# Reading a nanobody interface on a desulfoferrodoxin homolog

The binder, a nanobody, covers a patch of strands and loops on the desulfoferrodoxin homolog of Methanothermobacter thermautotrophicus, where hydrophobic and charged side chains lie close together.

Target sequence: MTETNQIFRCNVCGNIVEVLNPGAGQLVCCNQPMELLVARRTDVGPEKHVPVVEETGTGIRVKVGEVPHPMEENHHIQWIEVIAGDMVYRKDLNPGDNPEAEFPVEMASDFMVRIYCNIHGLWY

Starting nanobody: EVQLLESGGGEVQPGGSLRLSCAASGFTFSDSDMSWYRQAPGKQREWVSVIDSSGSTYYAESVKGRFTISRDNAKNTLYLQMSSLRAEDTAVYYCAKRSKEEGWYRFYWGQGTLVTVKP

The predicted pose of the binder on its target:
Amino acid sequence: MTETNQIFRCNVCGNIVEVLNPGAGQLVCCNQPMELLVARRTDVGPEKHVPVVEETGTGIRVKVGEVPHPMEENHHIQWIEVIAGDMVYRKDLNPGDNPEAEFPVEMASDFMVRIYCNIHGLWY
Amino acid sequence: EVQLLESGGGEVQPGGSLRLSCAASGFTFSDSDMSWYRQAPGKQREWVSVIDSSGSTYYAESVKGRFTISRDNAKNTLYLQMSSLRAEDTAVYYCAKRSKEEGWYRFYWGQGTLVTVKP
């Protein structure tokens, strides 16, 4: 059974999916159940993954993390996601980008932020 | 329950001064970042200033040098000292607190206090 916005990963092929419409079934890829990703909340060590949110003149800026996370080909932040009301925003990032993104979401509102690191998984 | 109650608003002449206060309860005030926002008639609410739990202060460019945010952790009270007031500072001023729980950013505010700068 799935819930909206859950993120699942296949540990064989690396497919990652986000649930748009929840269902009673089990997600399967490569002949095995997909792993439900559970976000981590606490930074340990020198690499910072917990997002930091700043207000801009037109919305918010999400930075990953307290100090910039590496953005190298084999180790980088793949995307930043913000869920606000009935909108889901996702900014895909590439190696060499700054690990940050701006979104048209008011700081003075309710929203959820999470990020995905290709090595260290999901964080909020 | 988080409660924020602003006071100190009123009418003032251009170039005048006012001090706003915000009484806070229902959370650990000394551990919280506290902010002021304002909303002029017909406009969106805009950020004015923030003071973090360590006492560091930050200001919107439009108020820098004229407004001073401060806090009294013993009295659970946030302040905004406004000076050199201009007509464009006319707005309802809101005390605000942000919290973060499991990725969710929640925002709390008081009812606001009206500041009117008369020509």

All structures here are computed, and every verdict on binding is a prediction drawn from them rather than a measurement. Numbering is sequential along each chain, with no antibody scheme. Each mutant is built on and compared with the best design so far, and only improvements are carried forward.

## F107I

Q: Binder F107, in the CDR3 loop, rests against target A108 and hydrogen-bonds through its backbone to target D110. What does F107I do?

A: The modelled interaction gets stronger, and the mutation is kept. Isoleucine preserves those contacts and adds target S109, suggesting that a smaller aliphatic group suits this target loop.

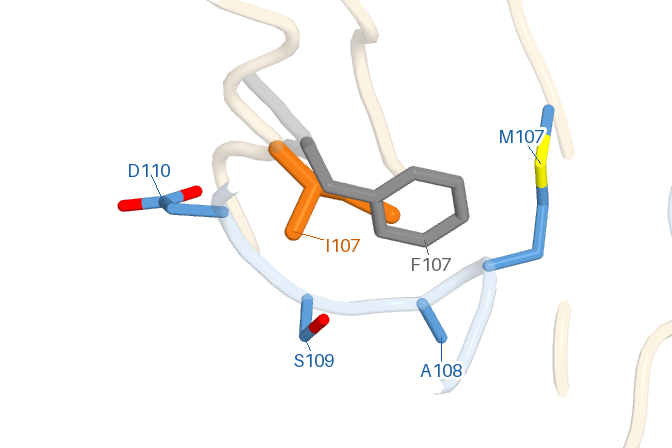
F107I, with the old side chain gray, the new one orange and target M107 to D110 blue. These views use one predicted model apiece and draw its polar contacts as dashes; the text counts only contacts that most of the models share.

## I107L

Q: Binder I107 touches target A108, S109 and D110. How does its isomer fare in I107L?

A: Leucine strengthens the modelled interaction and is carried forward. It gives up target S109, but binder framework residues Y37 and W47 now reach target M107 and G57, respectively. Moving the side-chain branch may let the framework settle closer.

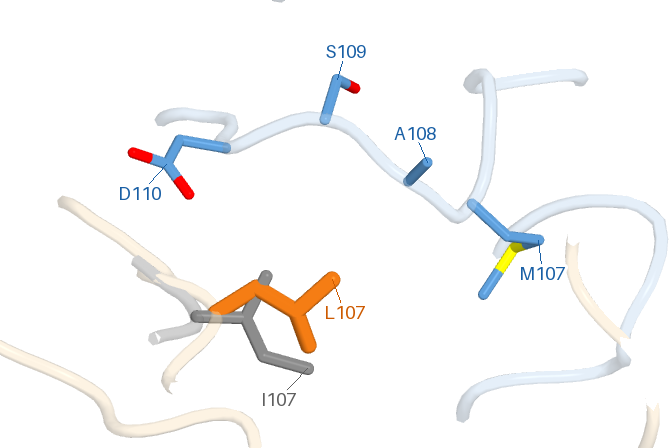
I107L beside target M107, A108, S109 and D110.

## D52Y and Y58N

Q: In the binder's CDR2, D52 has no steady contact and Y58 only grazes target T56. What follows from D52Y with Y58N?

A: The modelled interaction grows stronger, making this the best design so far. Y52 lies against target E54 and hydrogen-bonds to the side chain and backbone of target E55. N58 also bonds to that backbone, while binder W47 and V50 close in on E55. Removing a negative charge near these glutamates may help, though neither mutation can take sole credit.

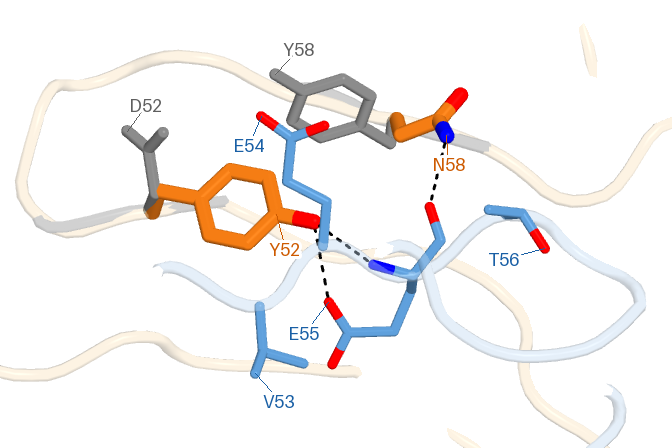
D52Y and Y58N near target E54, E55 and T56, with the old binder laid onto the new pose.

## N58Y and W104F

Q: Binder N58 bonds to the target E55 backbone, and W104 in CDR3 covers target D110, F111 and M112. What happens with N58Y and W104F?

A: The modelled interaction becomes far weaker. Y58 finds no steady partner, F104 retains only M112, and binder W47, V50 and Y52 lose contacts with target E55. Either mutation could be responsible.

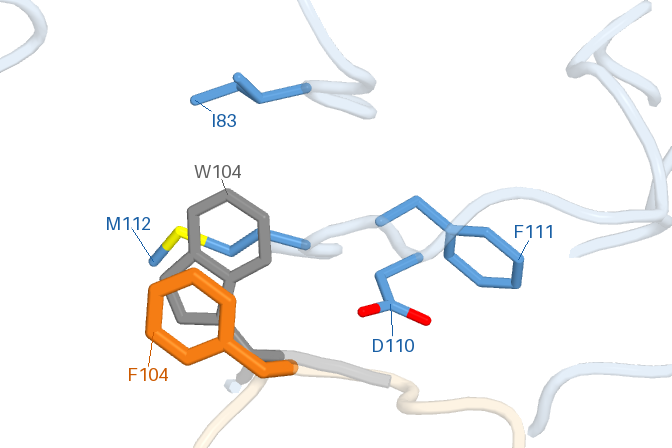
W104F with target I83, D110, F111 and M112.

## Y52K and E102F

Q: Binder Y52 holds target E54 and E55, while E102 in CDR3 forms a salt bridge with target R41 and a hydrogen bond with target Y124. What about Y52K with E102F?

A: Together they weaken the modelled interaction. K52 forms a salt bridge with E55, and F102 leans on R41 and Y124, apparently too little to replace the former bonds.

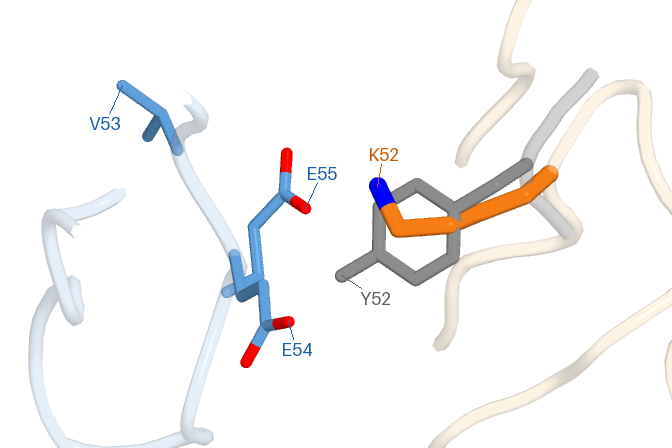
Y52K beside target V53, E54 and E55.

## W104L and Y105F

Q: Binder W104 spans target D110 to M112. Its neighbor Y105 nestles among target V53, F111 and V113, pairing backbones with F111. How do W104L and Y105F fare?

A: Modelled strength is about the same. L104 touches only M112, but F105 keeps the tyrosine's contacts, so the hydroxyl seems dispensable.

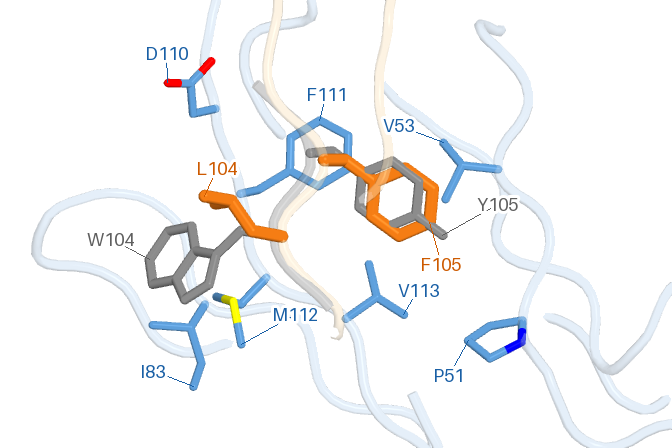
W104L and Y105F among target V53, F111, M112 and V113.

## E102G

Q: Binder E102 bonds to target R41 and Y124. What happens when E102G removes its side chain?

A: The modelled interaction hardly changes. Glycine only brushes those residues. Perhaps the glutamate's bonds do little more than repay the cost of shedding water.

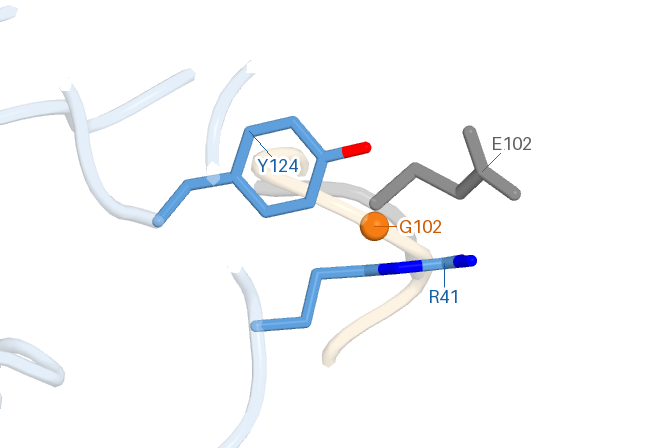
E102G beside target R41 and Y124.

## N58K

Q: Binder N58 hydrogen-bonds to the target E55 backbone. What does N58K do?

A: It leaves the modelled interaction about level. Lysine keeps that bond and adds a salt bridge to target E54, but sits near the positive target R61, and binder R98 loses its salt bridge to target E55. Gains and losses plausibly cancel.

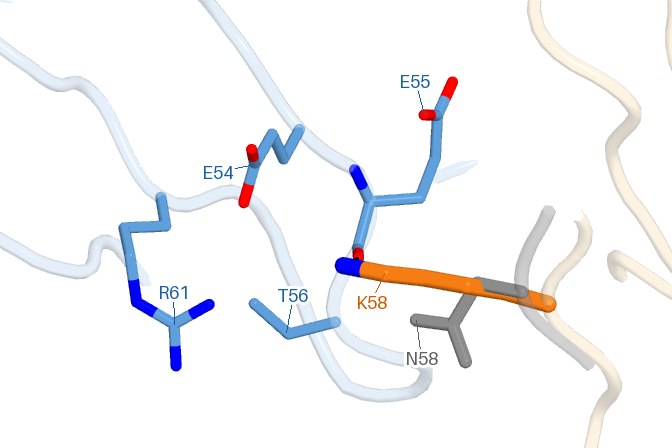
N58K with target E54, E55, T56 and R61.

## E102W and Y105I

Q: Binder E102 engages target R41 and Y124, and binder Y105 contacts target V53, F111 and V113. What comes of E102W with Y105I?

A: A much weaker modelled interaction results. W102 touches only R41, and I105 misses V113. Added bulk at one position and poorer filling at the other may both contribute.

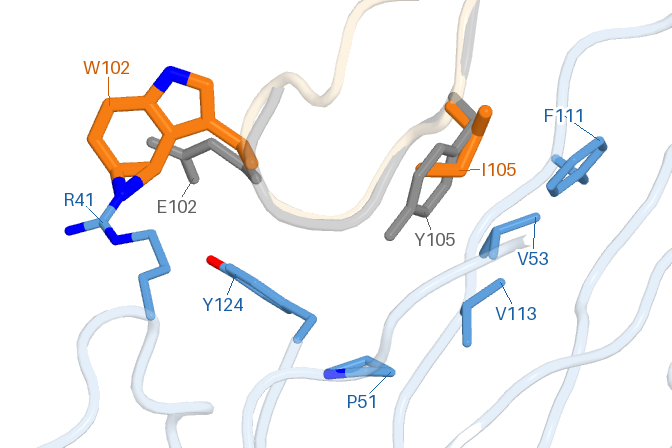
E102W and Y105I with target R41, V53, F111, V113 and Y124.

## R98I and G103L

Q: In the binder's CDR3, R98 forms a salt bridge with target E55, and G103 pairs backbones with target V113. What do R98I and G103L do?

A: The modelled interaction weakens sharply. The binder cannot be placed reliably on the target, so contacts cannot explain the result or separate the mutations.

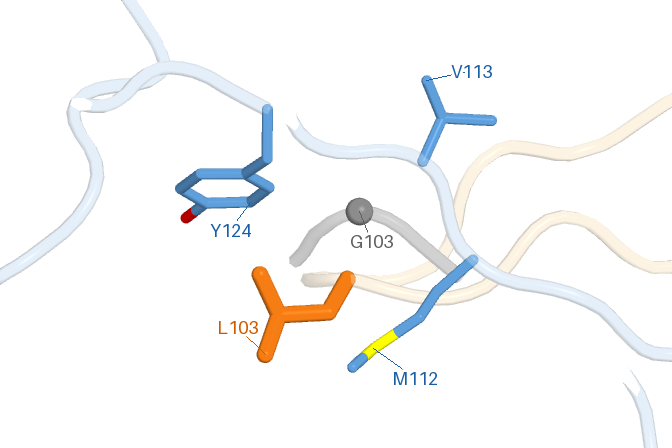
G103L with target M112, V113 and Y124.

## W104F

Q: Binder W104 lies over target D110, F111 and M112. How does W104F fare alone?

A: Little changes in modelled strength. F104 still touches D110 and F111, so a smaller ring seems sufficient. The large loss with N58Y and W104F therefore probably comes from N58Y or from the combination.

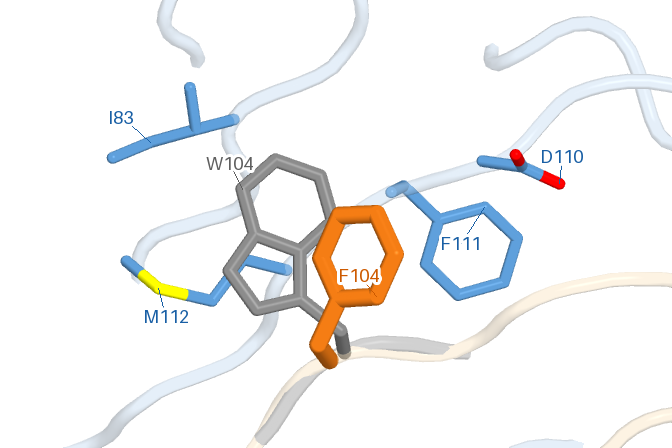
W104F against target I83, D110, F111 and M112.

## G103E

Q: Binder G103 makes a backbone hydrogen bond to target V113. What happens when G103E adds a side chain?

A: The modelled interaction gets weaker. E103 keeps the bond and touches target M112 and Y124, but contacts around target E55 rearrange, and binder Y52 loses a hydrogen bond there. A side chain here may shift how the whole binder sits.

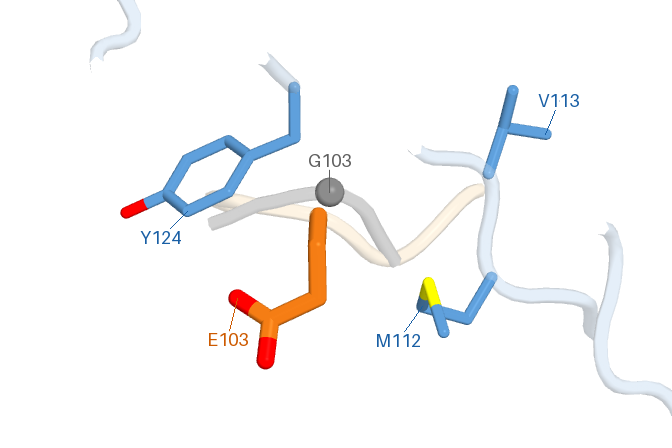
G103E beside target M112, V113 and Y124.

## R106K

Q: Binder R106, in CDR3, lies against target D110 and forms a salt bridge with it. What is the effect of R106K?

A: The modelled interaction holds roughly steady. Lysine touches D110 without the salt bridge, which suggests that this bridge contributes little.

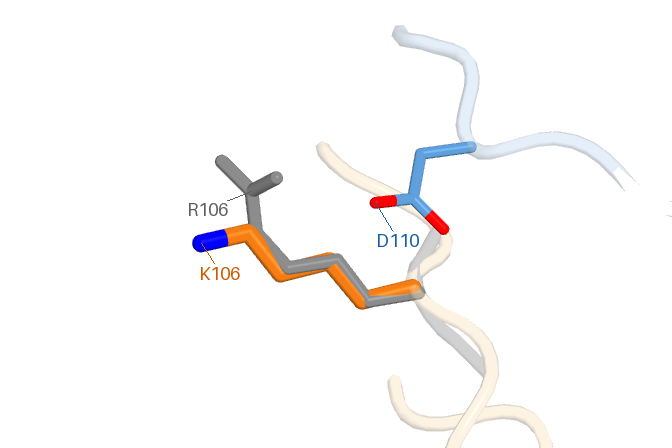
R106K next to target D110.

## Y52H and E102V

Q: Binder Y52 engages target E54 and E55, and binder E102 engages target R41 and Y124. How do Y52H and E102V compare?

A: This mutant has a weaker modelled interaction. H52 scarcely reaches the glutamates, V102 touches only Y124, and binder N58 switches its bond to the target T56 backbone. Since E102G is tolerated, Y52H is the likelier cause, though it is not tested alone.

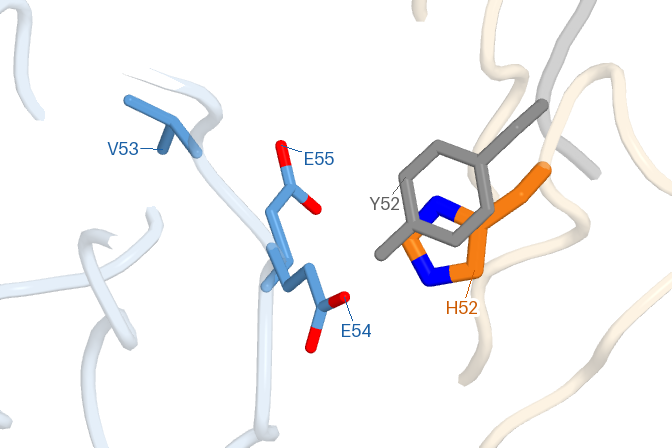
Y52H near target V53, E54 and E55.

## K100V and E102G

Q: Binder K100, in CDR3, skims target V50, P51 and Y124, while binder E102 bonds to target R41 and Y124. What about K100V with E102G?

A: The pair makes the modelled interaction weaker. V100 settles against R41 and Y124, and G102 only grazes Y124. E102G alone is neutral, which points to K100V or the combination, but the contacts offer no clear reason.

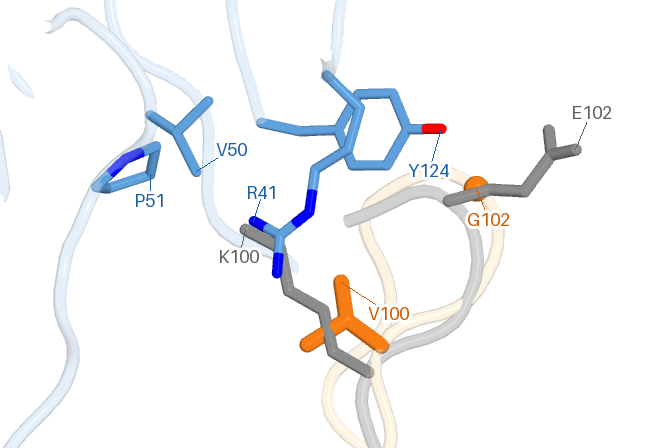
K100V and E102G with target R41, V50, P51 and Y124.

## Y105I

Q: Binder Y105 sits among target V53, F111 and V113. What does Y105I do by itself?

A: It weakens the modelled interaction. Isoleucine reaches the same residues, yet the backbone bond between binder G103 and target V113 disappears. An aromatic ring may support the loop's position better than a short, branched side chain.

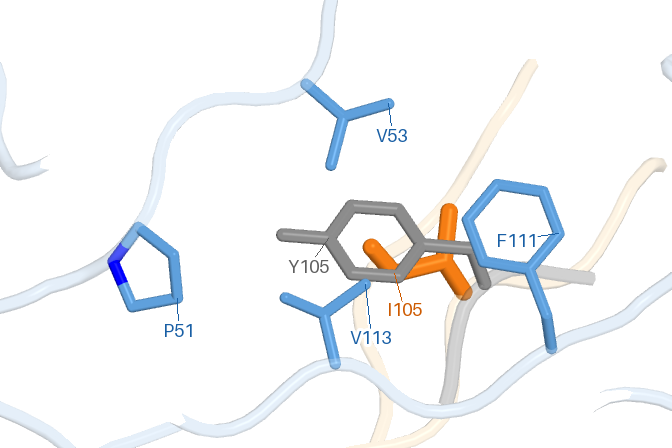
Y105I among target P51, V53, F111 and V113.

## Y52R

Q: Binder Y52 rests on target E54 and hydrogen-bonds to target E55. How does Y52R fare beside these acids?

A: The modelled interaction comes out weaker. Arginine touches E54 but loses the bonds to E55. As the lysine and histidine mutants also suggest, tyrosine's shape and hydrogen bonding seem to matter more than opposite charge.

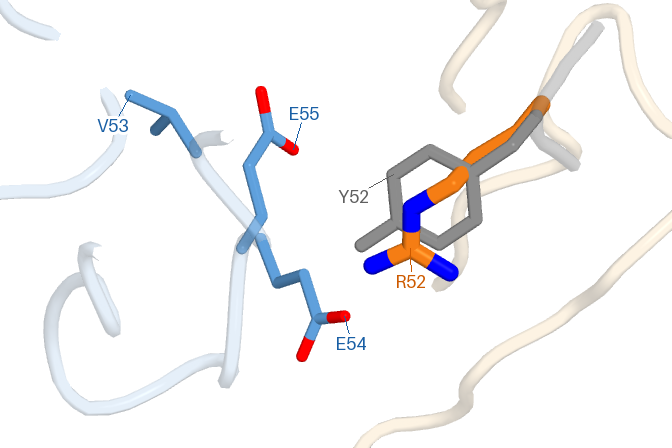
Y52R beside target V53, E54 and E55.

## D52Y, Y58N and F107L together

The best design overall carries D52Y, Y58N and F107L, and its modelled interaction is far stronger than that of the start.

Final sequence: EVQLLESGGGEVQPGGSLRLSCAASGFTFSDSDMSWYRQAPGKQREWVSVIYSSGSTNYAESVKGRFTISRDNAKNTLYLQMSSLRAEDTAVYYCAKRSKEEGWYRLYWGQGTLVTVKP

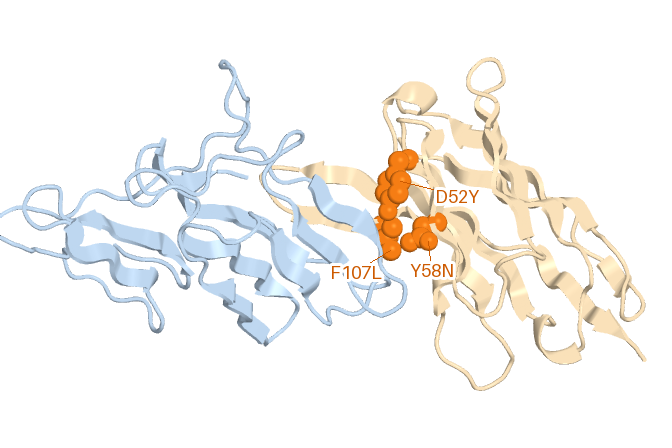
The final complex, with the target pale blue, the binder pale orange and side chains that differ from the start as orange spheres.

## What this target wants

The predictions favor a binder that holds the target strand containing E55 and the one running from F111 to V113. At target E55, they favor tyrosine at binder position 52 and a side chain at 58 that can bond to the backbone, such as asparagine or lysine. Along the other strand, they favor backbone pairing, with glycine at binder position 103 and an aromatic ring at 105. Leucine is the preferred residue tried at binder position 107, against target A108.

Binder positions 102, 104 and 106 tolerate glycine, phenylalanine and lysine, respectively. The predictions argue against a positive residue at binder position 52, a side chain at 103, isoleucine at 105 and probably tyrosine at 58. Binder R98 and K100 are best retained, although that evidence comes only from paired mutations.